# Substitutions in a nanobody against TsaE

The target was TsaE from Mucispirillum, a protein of tRNA threonylcarbamoyladenosine biosynthesis. Its binding site spanned helices, strands and loops, mixing hydrophobic side chains with charged ones.

Target sequence: MKSEYILKTEEDTKNMAKEIAFDIKNKIIFLNGEIGAGKTTFTKYLVEAFGLKDEVCSPTFALENRYETENGLIIHFDLYRLKSEEELDMIGFYDTLKENATILIEWADKFNIEKYIKKYNIISFKIEDNNIRAVTIK

Starting nanobody (VHH) sequence: QVQLVETGGGLVQPGGSLRLSCTASGFTVSDYHMTWYRQAPGKQRELVAVILTVNDKTNYTDSVRGRFTISRDNTKNMVYLQMNSLKPEDTAVYYCNVMGEDSWGQGTQVTVSS

This is the structural model for those sequences.
């Protein structure tokens, strides 16, 4: 898995998702980046690369989405709208992190969750000039 | 237009029961984690119960666990809170909402006193 990517087109995002899918399978991934930086597009192509079986419609306020795929379960969290750590506990967030799944977490730095997660990777999307996206993977 | 209307509150003696209802319009309750919050006079609004989209799993704060039951009726687009064994400390205005949403209805008053 490369540590850096430059994405000039949406096809580049699709190709990156395919390339890293095996390496991030069953891992916890923090997705960093501002709104519009490509996190949603990446998630879509990652789910496709895993072999989506059943589409789960994501409403406007989706906190947690689950995708059944040929290569396992993908769980996507967006923590932006949560108000407190109590709400995070009430949805069983930390128990869900123990599931055998590839787990994507947007806005992971909103609460200090990293002190309860021993192993995770970070994929950071940065908007550059001319609609280019710089991606780093740590 | 998204709206949530809470009903079913009232005055009840300690040990009594009430069933709160939440009527949703403008969205489908089965698509969201639905919640009940409460706010006692002079206190911050606090989460009471949640019903998750995944298998309708429920969770509760410790102060109400075993006494309150959240449920929903997807055919009527409604969420309920069955409150049993009520205590004076349960006195509050109760609100239903989509988890993470900052817009609130008027709520419904529950008063538990002898």
């Amino acid at each position: 898995m490369k540590s850096e990517y430059i994405l000039k087109t949406e096809e580049d995002t699709k190709n990156m998702a395919k390339e890293i899918a095996f390496d991030i399978k069953n891992k916890i991934i923090f997705l960093n980046g501002e709104i519009g930086a490509g996190k949603t597009t990446f998630t879509k192509y990652l789910v496709e690369a895993f072999g989506l079986k059943d589409e789960v419609c994501s409403p406007t306020f989706a906190l947690e989405n689950r995708y059944e795929t040929e290569n396992g379960l993908i769980i996507h969290f967006d923590l932006y709208r949560l108000k407190s750590e109590e709400e995070l506990d009430m949805i069983g967030f930390y128990d869900t992190l123990k599931e055998n799944a590839t787990i994507l977490i947007e806005w992971a730095d909103k609460f200090n969750i990293e002190k309860y997660i021993k192993k995770y990777n970070i994929i950071s999307f940065k908007i550059e000039d001319n609609n280019i996206r710089a991606v780093t993977i740590k | 237009q998204v709206q949530l209307v809470e009903t079913g509150g009232g005055l009840v003696q300690p040990g009594g029961s009430l069933r709160l209802s939440c009527t949703a319009s403008g969205f489908t309750v089965s698509d969201y984690h639905m919640t009940w919050y409460r706010q006692a006079p002079g206190k911050q609004r606090e989460l009471v119960a949640v019903i998750l989209t995944v298998n309708d799993k429920t969770n509760y704060t410790d102060s109400v666990r075993g006494r309150f039951t959240i449920s929903r009726d997807n055919t009527k687009n409604m969420v309920y809170l069955q409150m049993n064994s009520l205590k004076p400390e349960d006195t509050a205005v109760y609100y239903c909402n989509v988890m993470g949403e900052d817009s609130w209805g008027q709520g419904t008053q529950v008063t538990v006193s002898s």

All structures and outcomes here were computed, and none was tested by experiment. Numbering runs sequentially along each chain, not by an antibody scheme, and residues belong to the nanobody unless marked as the target's.

At the start, Tyr32 in CDR1 and Val98 in CDR3 rested on target Phe61. Leu47, Val50, Leu52, Asn59 and Met99 covered the helical stretch bearing target Glu87, Met90 and Ile91, while Glu101 and Asp102 formed salt bridges with target Arg81 and Lys83, respectively. Each design was built on and compared with the best so far, called the reference.

1. For Val50 to Glu, the model predicted greatly impaired binding. Val50, in CDR2, had lain against target Met90, and the variant could not be placed reliably. Burying a carboxylate against a hydrophobic side chain probably cost too much, and valine stayed.

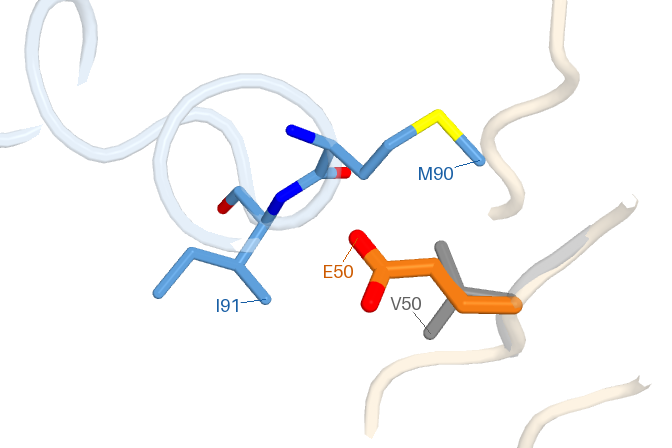
Val50 to Glu laid onto the earlier pose near target Met90 and Ile91, with the old side chain gray, the new one orange and target residues blue. Here and below, any dashes link polar atoms that lie close in one sampled model; the text counts only contacts that most of the models share.

2. With Asn59 to Arg and Glu101 to Arg, predicted affinity seemed lower than the reference's. Asn59, in CDR2, had hydrogen-bonded to the backbone of target Met90, and Glu101 had paired with target Arg81. No dependable pose emerged. Repulsion from the charge reversal was plausible, but either substitution could have been responsible.

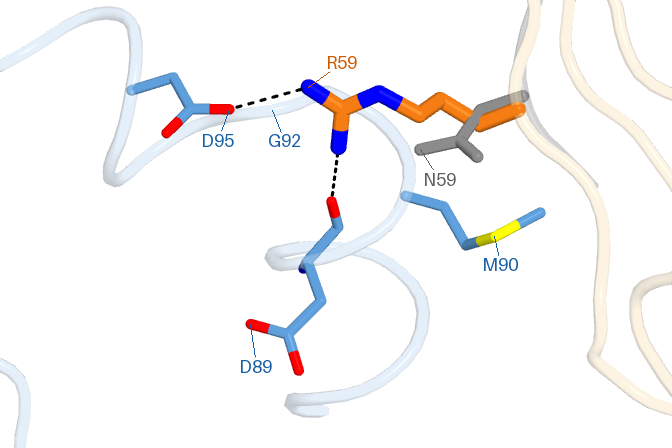
Asn59 to Arg, with target Asp89, Met90, Gly92 and Asp95.

3. The design with Tyr32 to Ile and Leu52 to Ile had much higher computed affinity and became the reference. Both positions kept their partners, target Phe61 and Ile91 respectively. Phe27 also reached target Phe61 and Leu47 met target Glu86, although Asn59 lost its hydrogen bond. A smaller residue at 32 may have let CDR1 close around the target's ring.

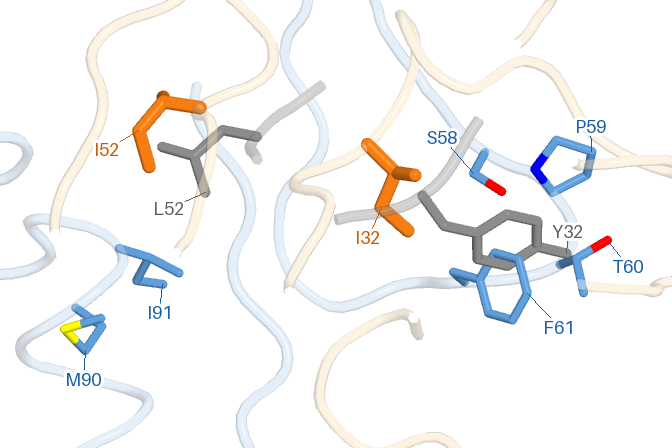
Tyr32 to Ile and Leu52 to Ile, with target Pro59, Phe61, Met90 and Ile91.

4. Introducing Ile32 to Leu and Glu101 to Tyr was predicted to lower binding. Leu32 contacted target Pro59 instead of target Phe61, which Phe27 also left. Tyr101 took up contact with that ring at the expense of the salt bridge to target Arg81. Either the disturbed packing or the missing charge pair could explain the loss.

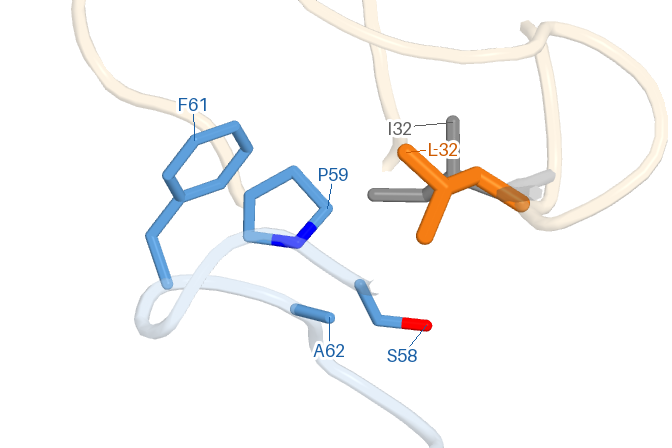
Ile32 to Leu, with target Ser58, Pro59, Phe61 and Ala62.

5. For Thr53 to Trp in CDR2, the model reported impaired binding. Threonine had only grazed target Val56, whereas the indole leaned on target Arg66. However, Val2, Phe27 and Ile32 all lost contact with target Phe61, which apparently outweighed the local gain.

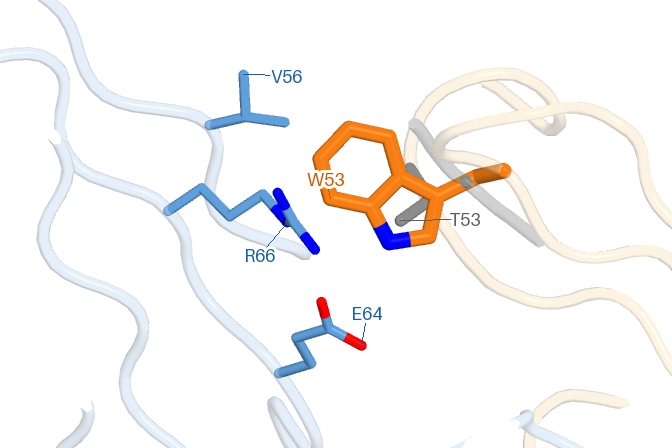
Thr53 to Trp, with target Val56, Glu64 and Arg66.

6. After Ile52 to Leu, modelled affinity appeared about the same, and the reference kept isoleucine. Either isomer sat against target Ile91; with leucine, Asn59 regained its hydrogen bond and Ile32 touched target Ser58. This design differed from the start only at 32, so it pointed to Tyr32 to Ile as the source of the gain in design 3.

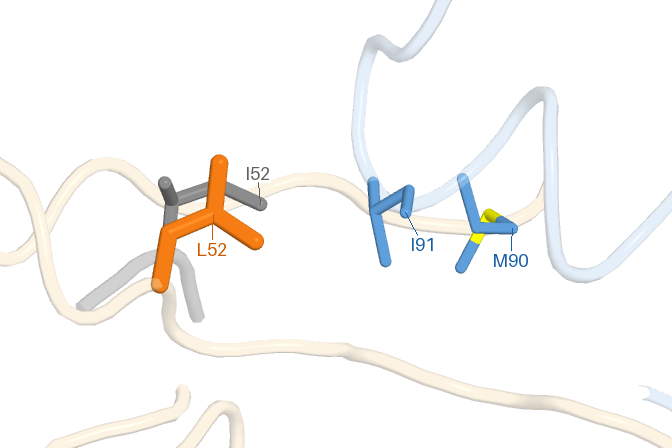
Ile52 to Leu, with target Met90 and Ile91.

7. The design carrying Ser30 to Phe and Met99 to Asn had far lower predicted affinity. Ser30, in CDR1, had made no lasting contact, but Met99 had nestled among target Leu63, Leu82, Glu87 and Ile91. The variant's placement was uncertain. A short polar amide would probably fill that largely hydrophobic hollow poorly, though Phe30 may have contributed.

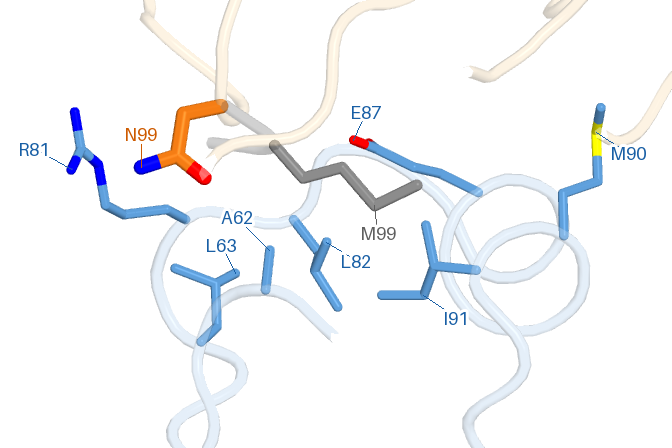
Met99 to Asn, with target Leu63, Leu82, Glu87 and Ile91.

8. Introducing His33 to Ser and Gly100 to Ala raised predicted binding, and both entered the reference. In CDR1, His33 had hydrogen-bonded to target Glu64 and pressed on target Ile91; serine merely brushed them. In CDR3, Ala100 kept the backbone hydrogen bond to target Arg81 and added packing against it. The nanobody shifted, bringing Val2 and Phe27 onto target Pro59 and Ile52 onto target Gly92, while losing contacts that included the hydrogen bond from Tyr37 to target Glu87. The new seating may have helped, but neither substitution was tested alone.

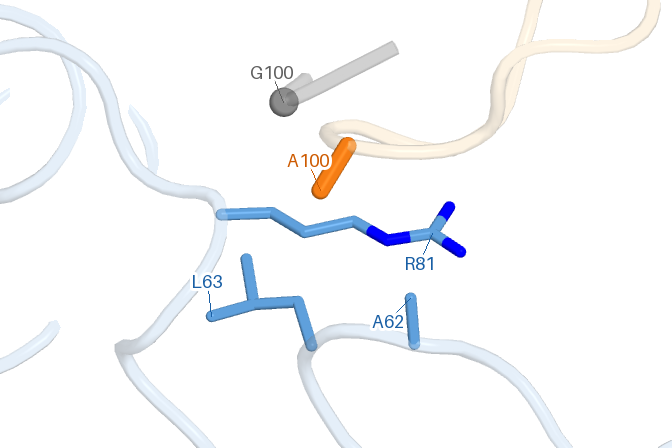
Gly100 to Ala, with target Ala62, Leu63 and Arg81.

9. For Thr53 to Trp on this new reference, the model indicated improved binding, and the substitution was carried forward. Thr53 by now lay against target Arg66. Tryptophan kept that contact, reached target Ile75, and both packed against and hydrogen-bonded to target Glu64. Asp31 also gained a salt bridge with target Arg66. The contrast with design 5 suggested that the shifted pose, or the removal of His33, had made room for the indole.

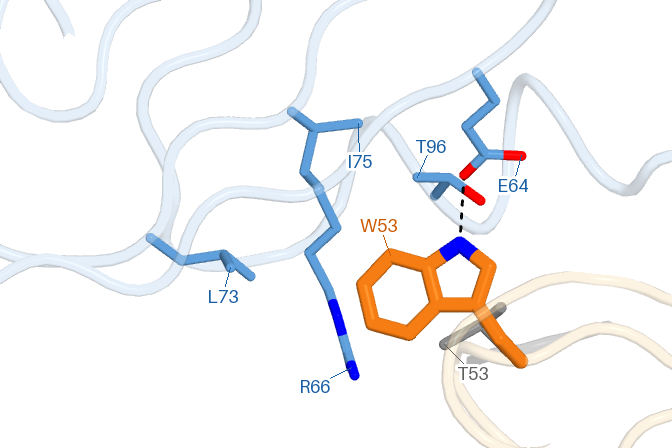
Thr53 to Trp, with target Glu64, Arg66, Leu73, Ile75 and Thr96.

10. With Val54 to Arg and Val98 to Lys, computed affinity looked far lower than the reference's. Val54, in CDR2, had touched target Thr96 and Glu99; arginine instead paired with target Glu64, close to the like charge of target Arg66. Lys98 gave up valine's contact with target Phe61 and found no stable partner. The pose moved, and Phe27 left target Pro59 and Phe61. The new salt bridge apparently could not repay the lost hydrophobic packing.

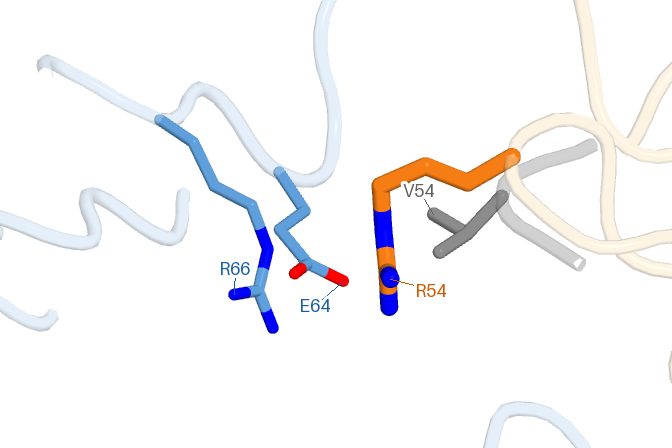
Val54 to Arg, with the old binder laid onto the new pose near target Glu64 and Arg66.

11. The Ile32 to Val design had lower predicted affinity than the reference. Valine still touched target Phe61, so the contacts did not explain the drop. With one carbon fewer, it may simply have covered the ring less well.

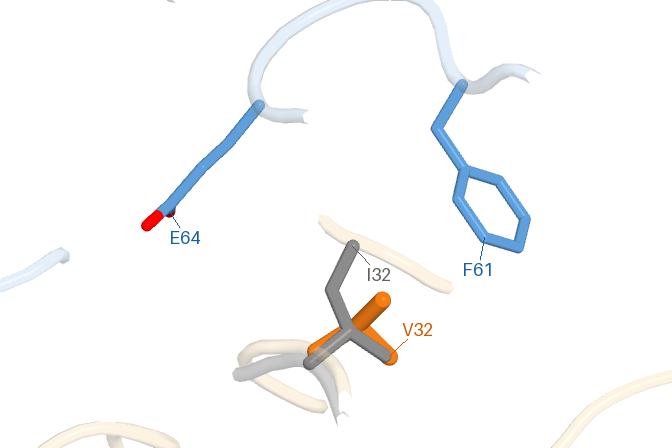
Ile32 to Val, with target Phe61 and Glu64.

12. Introducing Ile52 to Val and Val98 to Thr was expected to weaken binding. Val52 kept target Gly92 but no longer reached target Ile91, and Thr98 stayed on target Phe61 with a hydroxyl in place of a methyl. Thr61 gained contact with target Met90, while Ala100 stopped packing against target Arg81. Both substitutions removed hydrophobic surface, a likely cause.

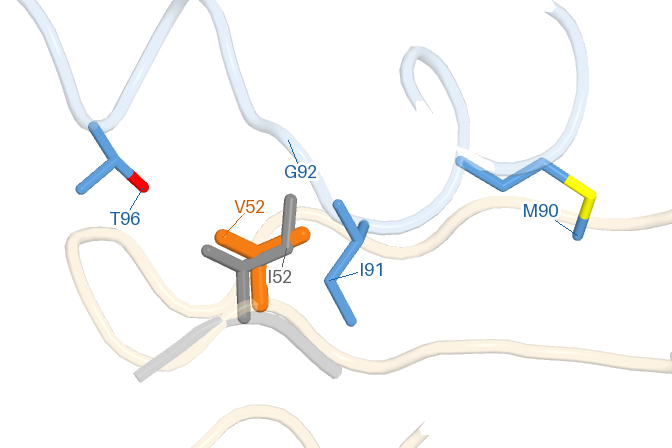
Ile52 to Val, with target Met90, Ile91, Gly92 and Thr96.

13. For Ile52 to Tyr with Glu101 to Ile, the model gave severely impaired binding. Ile52 had fitted against target Ile91 and Gly92, while Glu101 by this stage lay on target Phe61 and hydrogen-bonded to the backbone of target Ala62. With no trustworthy pose, crowding by tyrosine and loss of that hydrogen bond remained conjectures.

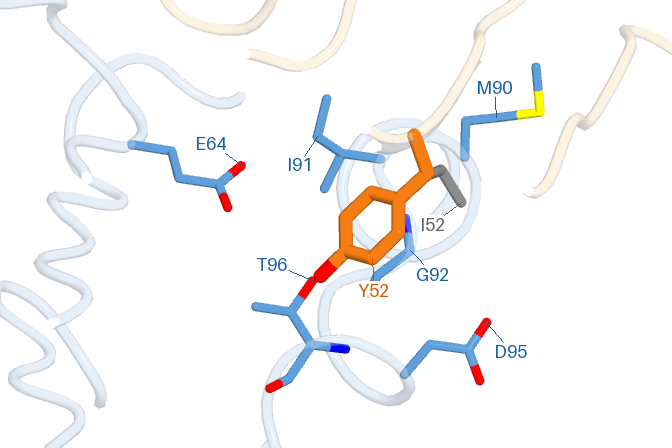
Ile52 to Tyr laid onto the earlier pose, with target Met90, Ile91, Gly92 and Thr96.

14. With Asp31 to Gly and Ile32 to Phe, predicted affinity appeared much lower. Gly31 replaced the salt bridge to target Arg66 with a backbone hydrogen bond, and Phe32 still met target Phe61. Despite some new contacts elsewhere, Val50 lost target Ile91 and Met99 lost target Leu82. The missing charge, or a bulky ring loosening the central packing, may have been the cause.

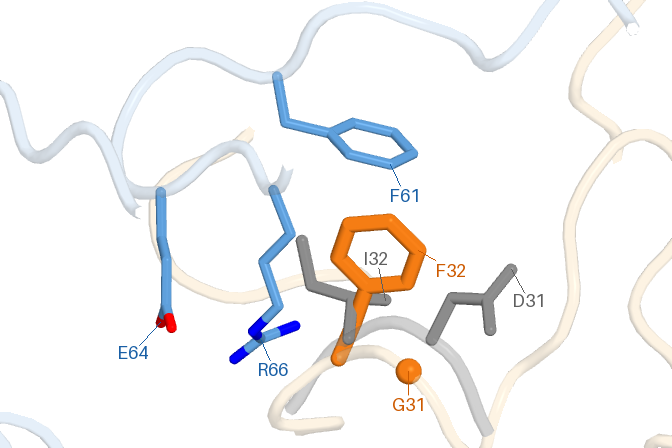
Asp31 to Gly and Ile32 to Phe, with target Phe61, Glu64 and Arg66.

15. The design combining Val50 to Leu and Met99 to Leu had far lower computed affinity. Val50 had contacted target Met90 and Ile91, and Met99 had reached target Leu63, Leu82, Glu87 and Ile91. The variant found no convincing orientation. Since both replacements were hydrophobic, shape probably mattered at one or both positions.

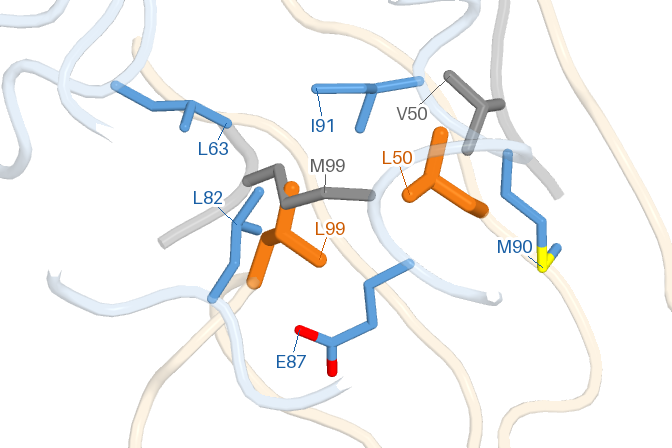
Val50 to Leu and Met99 to Leu, with target Leu63, Leu82, Glu87, Met90 and Ile91.

16. Introducing Val54 to Tyr and Asp102 to Trp sharply lowered predicted binding. Tyr54 left target Thr96 and Glu99 for target Glu64 and Arg66. Trp102 traded a salt bridge with target Arg81 for a hydrogen bond to its backbone and packing against target Arg81 and Lys83. The pose shifted, breaking Asp31's salt bridge and pulling Val2 and Phe27 off target Pro59. Similar changes in design 10 suggested that a large residue at 54 displaced the nanobody.

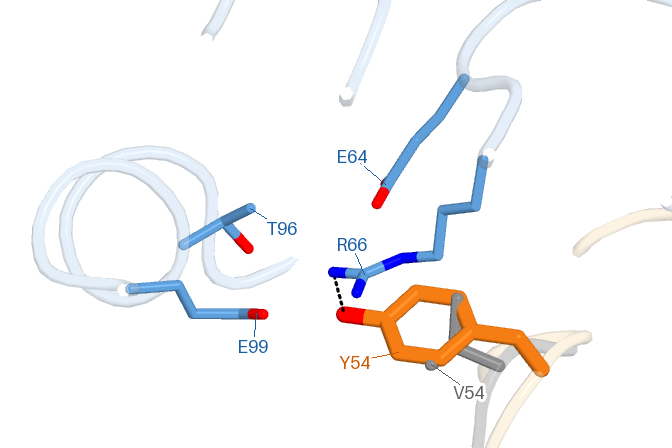
Val54 to Tyr, with the old binder laid onto the new pose near target Glu64, Arg66, Thr96 and Glu99.

17. For Phe27 to Ile with Asn59 to Asp, the model predicted a large loss of binding. Phe27 had spanned target Pro59 and Phe61, and Asn59 had hydrogen-bonded to the backbone of target Met90. No reliable complex was obtained. Isoleucine lacks the ring's reach and aspartate lacks the amide's hydrogen bond donor, so either could have hurt.

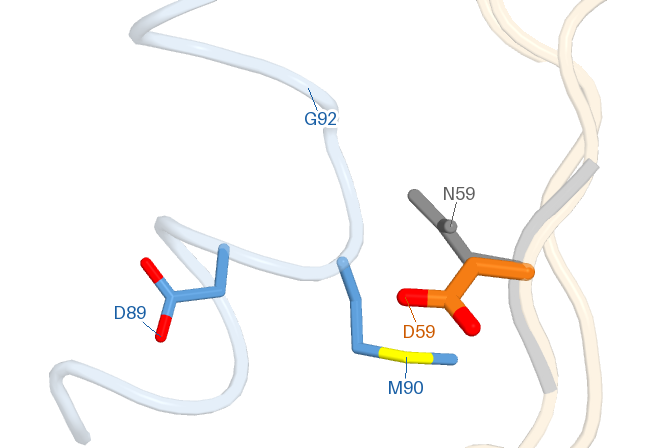
Asn59 to Asp laid onto the earlier pose, with target Asp89, Met90 and Gly92.

18. After Ala100 to Ile and Glu101 to Pro, modelled affinity seemed far below the reference's. The original pair had held CDR3 against target Arg81, Phe61 and Ala62, and the variant's pose was unresolved. A bulky branched residue followed by proline may have distorted the loop.

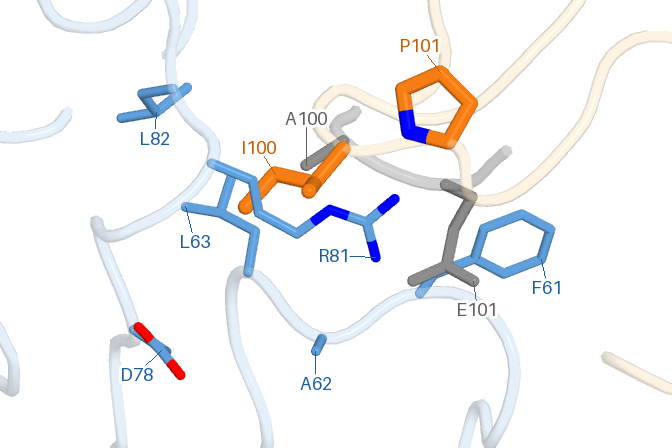
Ala100 to Ile and Glu101 to Pro, with target Phe61, Ala62, Leu63 and Arg81.

The best overall was design 9, predicted to bind far better than the start. It carried Tyr32 to Ile, His33 to Ser, Leu52 to Ile, Thr53 to Trp and Gly100 to Ala.

Final sequence: QVQLVETGGGLVQPGGSLRLSCTASGFTVSDISMTWYRQAPGKQRELVAVIIWVNDKTNYTDSVRGRFTISRDNTKNMVYLQMNSLKPEDTAVYYCNVMAEDSWGQGTQVTVSS

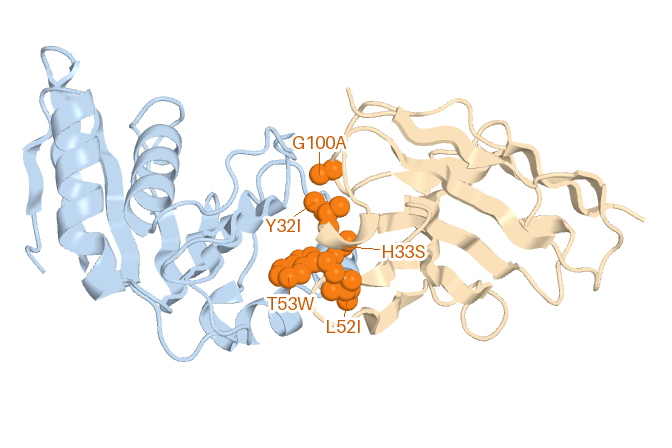
The final complex, with the target pale blue, the nanobody pale orange and side chains that differ from the start as orange spheres.

The predictions favored closely fitted hydrophobic side chains on two target patches. Around target Pro59 and Phe61, these were Phe27, Val98 and especially Ile32, which outperformed both tyrosine and valine. Around target Leu63, Leu82, Met90 and Ile91, they were Val50, the flexible Met99, and isoleucine or leucine at 52. Tryptophan at 53 suited target Glu64, Arg66 and Ile75, but only once Ser33 and Ala100 were present.

The favored design also kept polar partners: Asp31 for target Arg66, Asp102 for target Arg81, and Asn59 and Glu101 for the target backbone. The predictions argued against a negative charge at 50 and against new contacts bought by loosening CDR1's hold on target Phe61. Less certainly, because these substitutions came in pairs, they disfavored large residues at 54, polar ones at 98, and replacing Met99 or Glu101.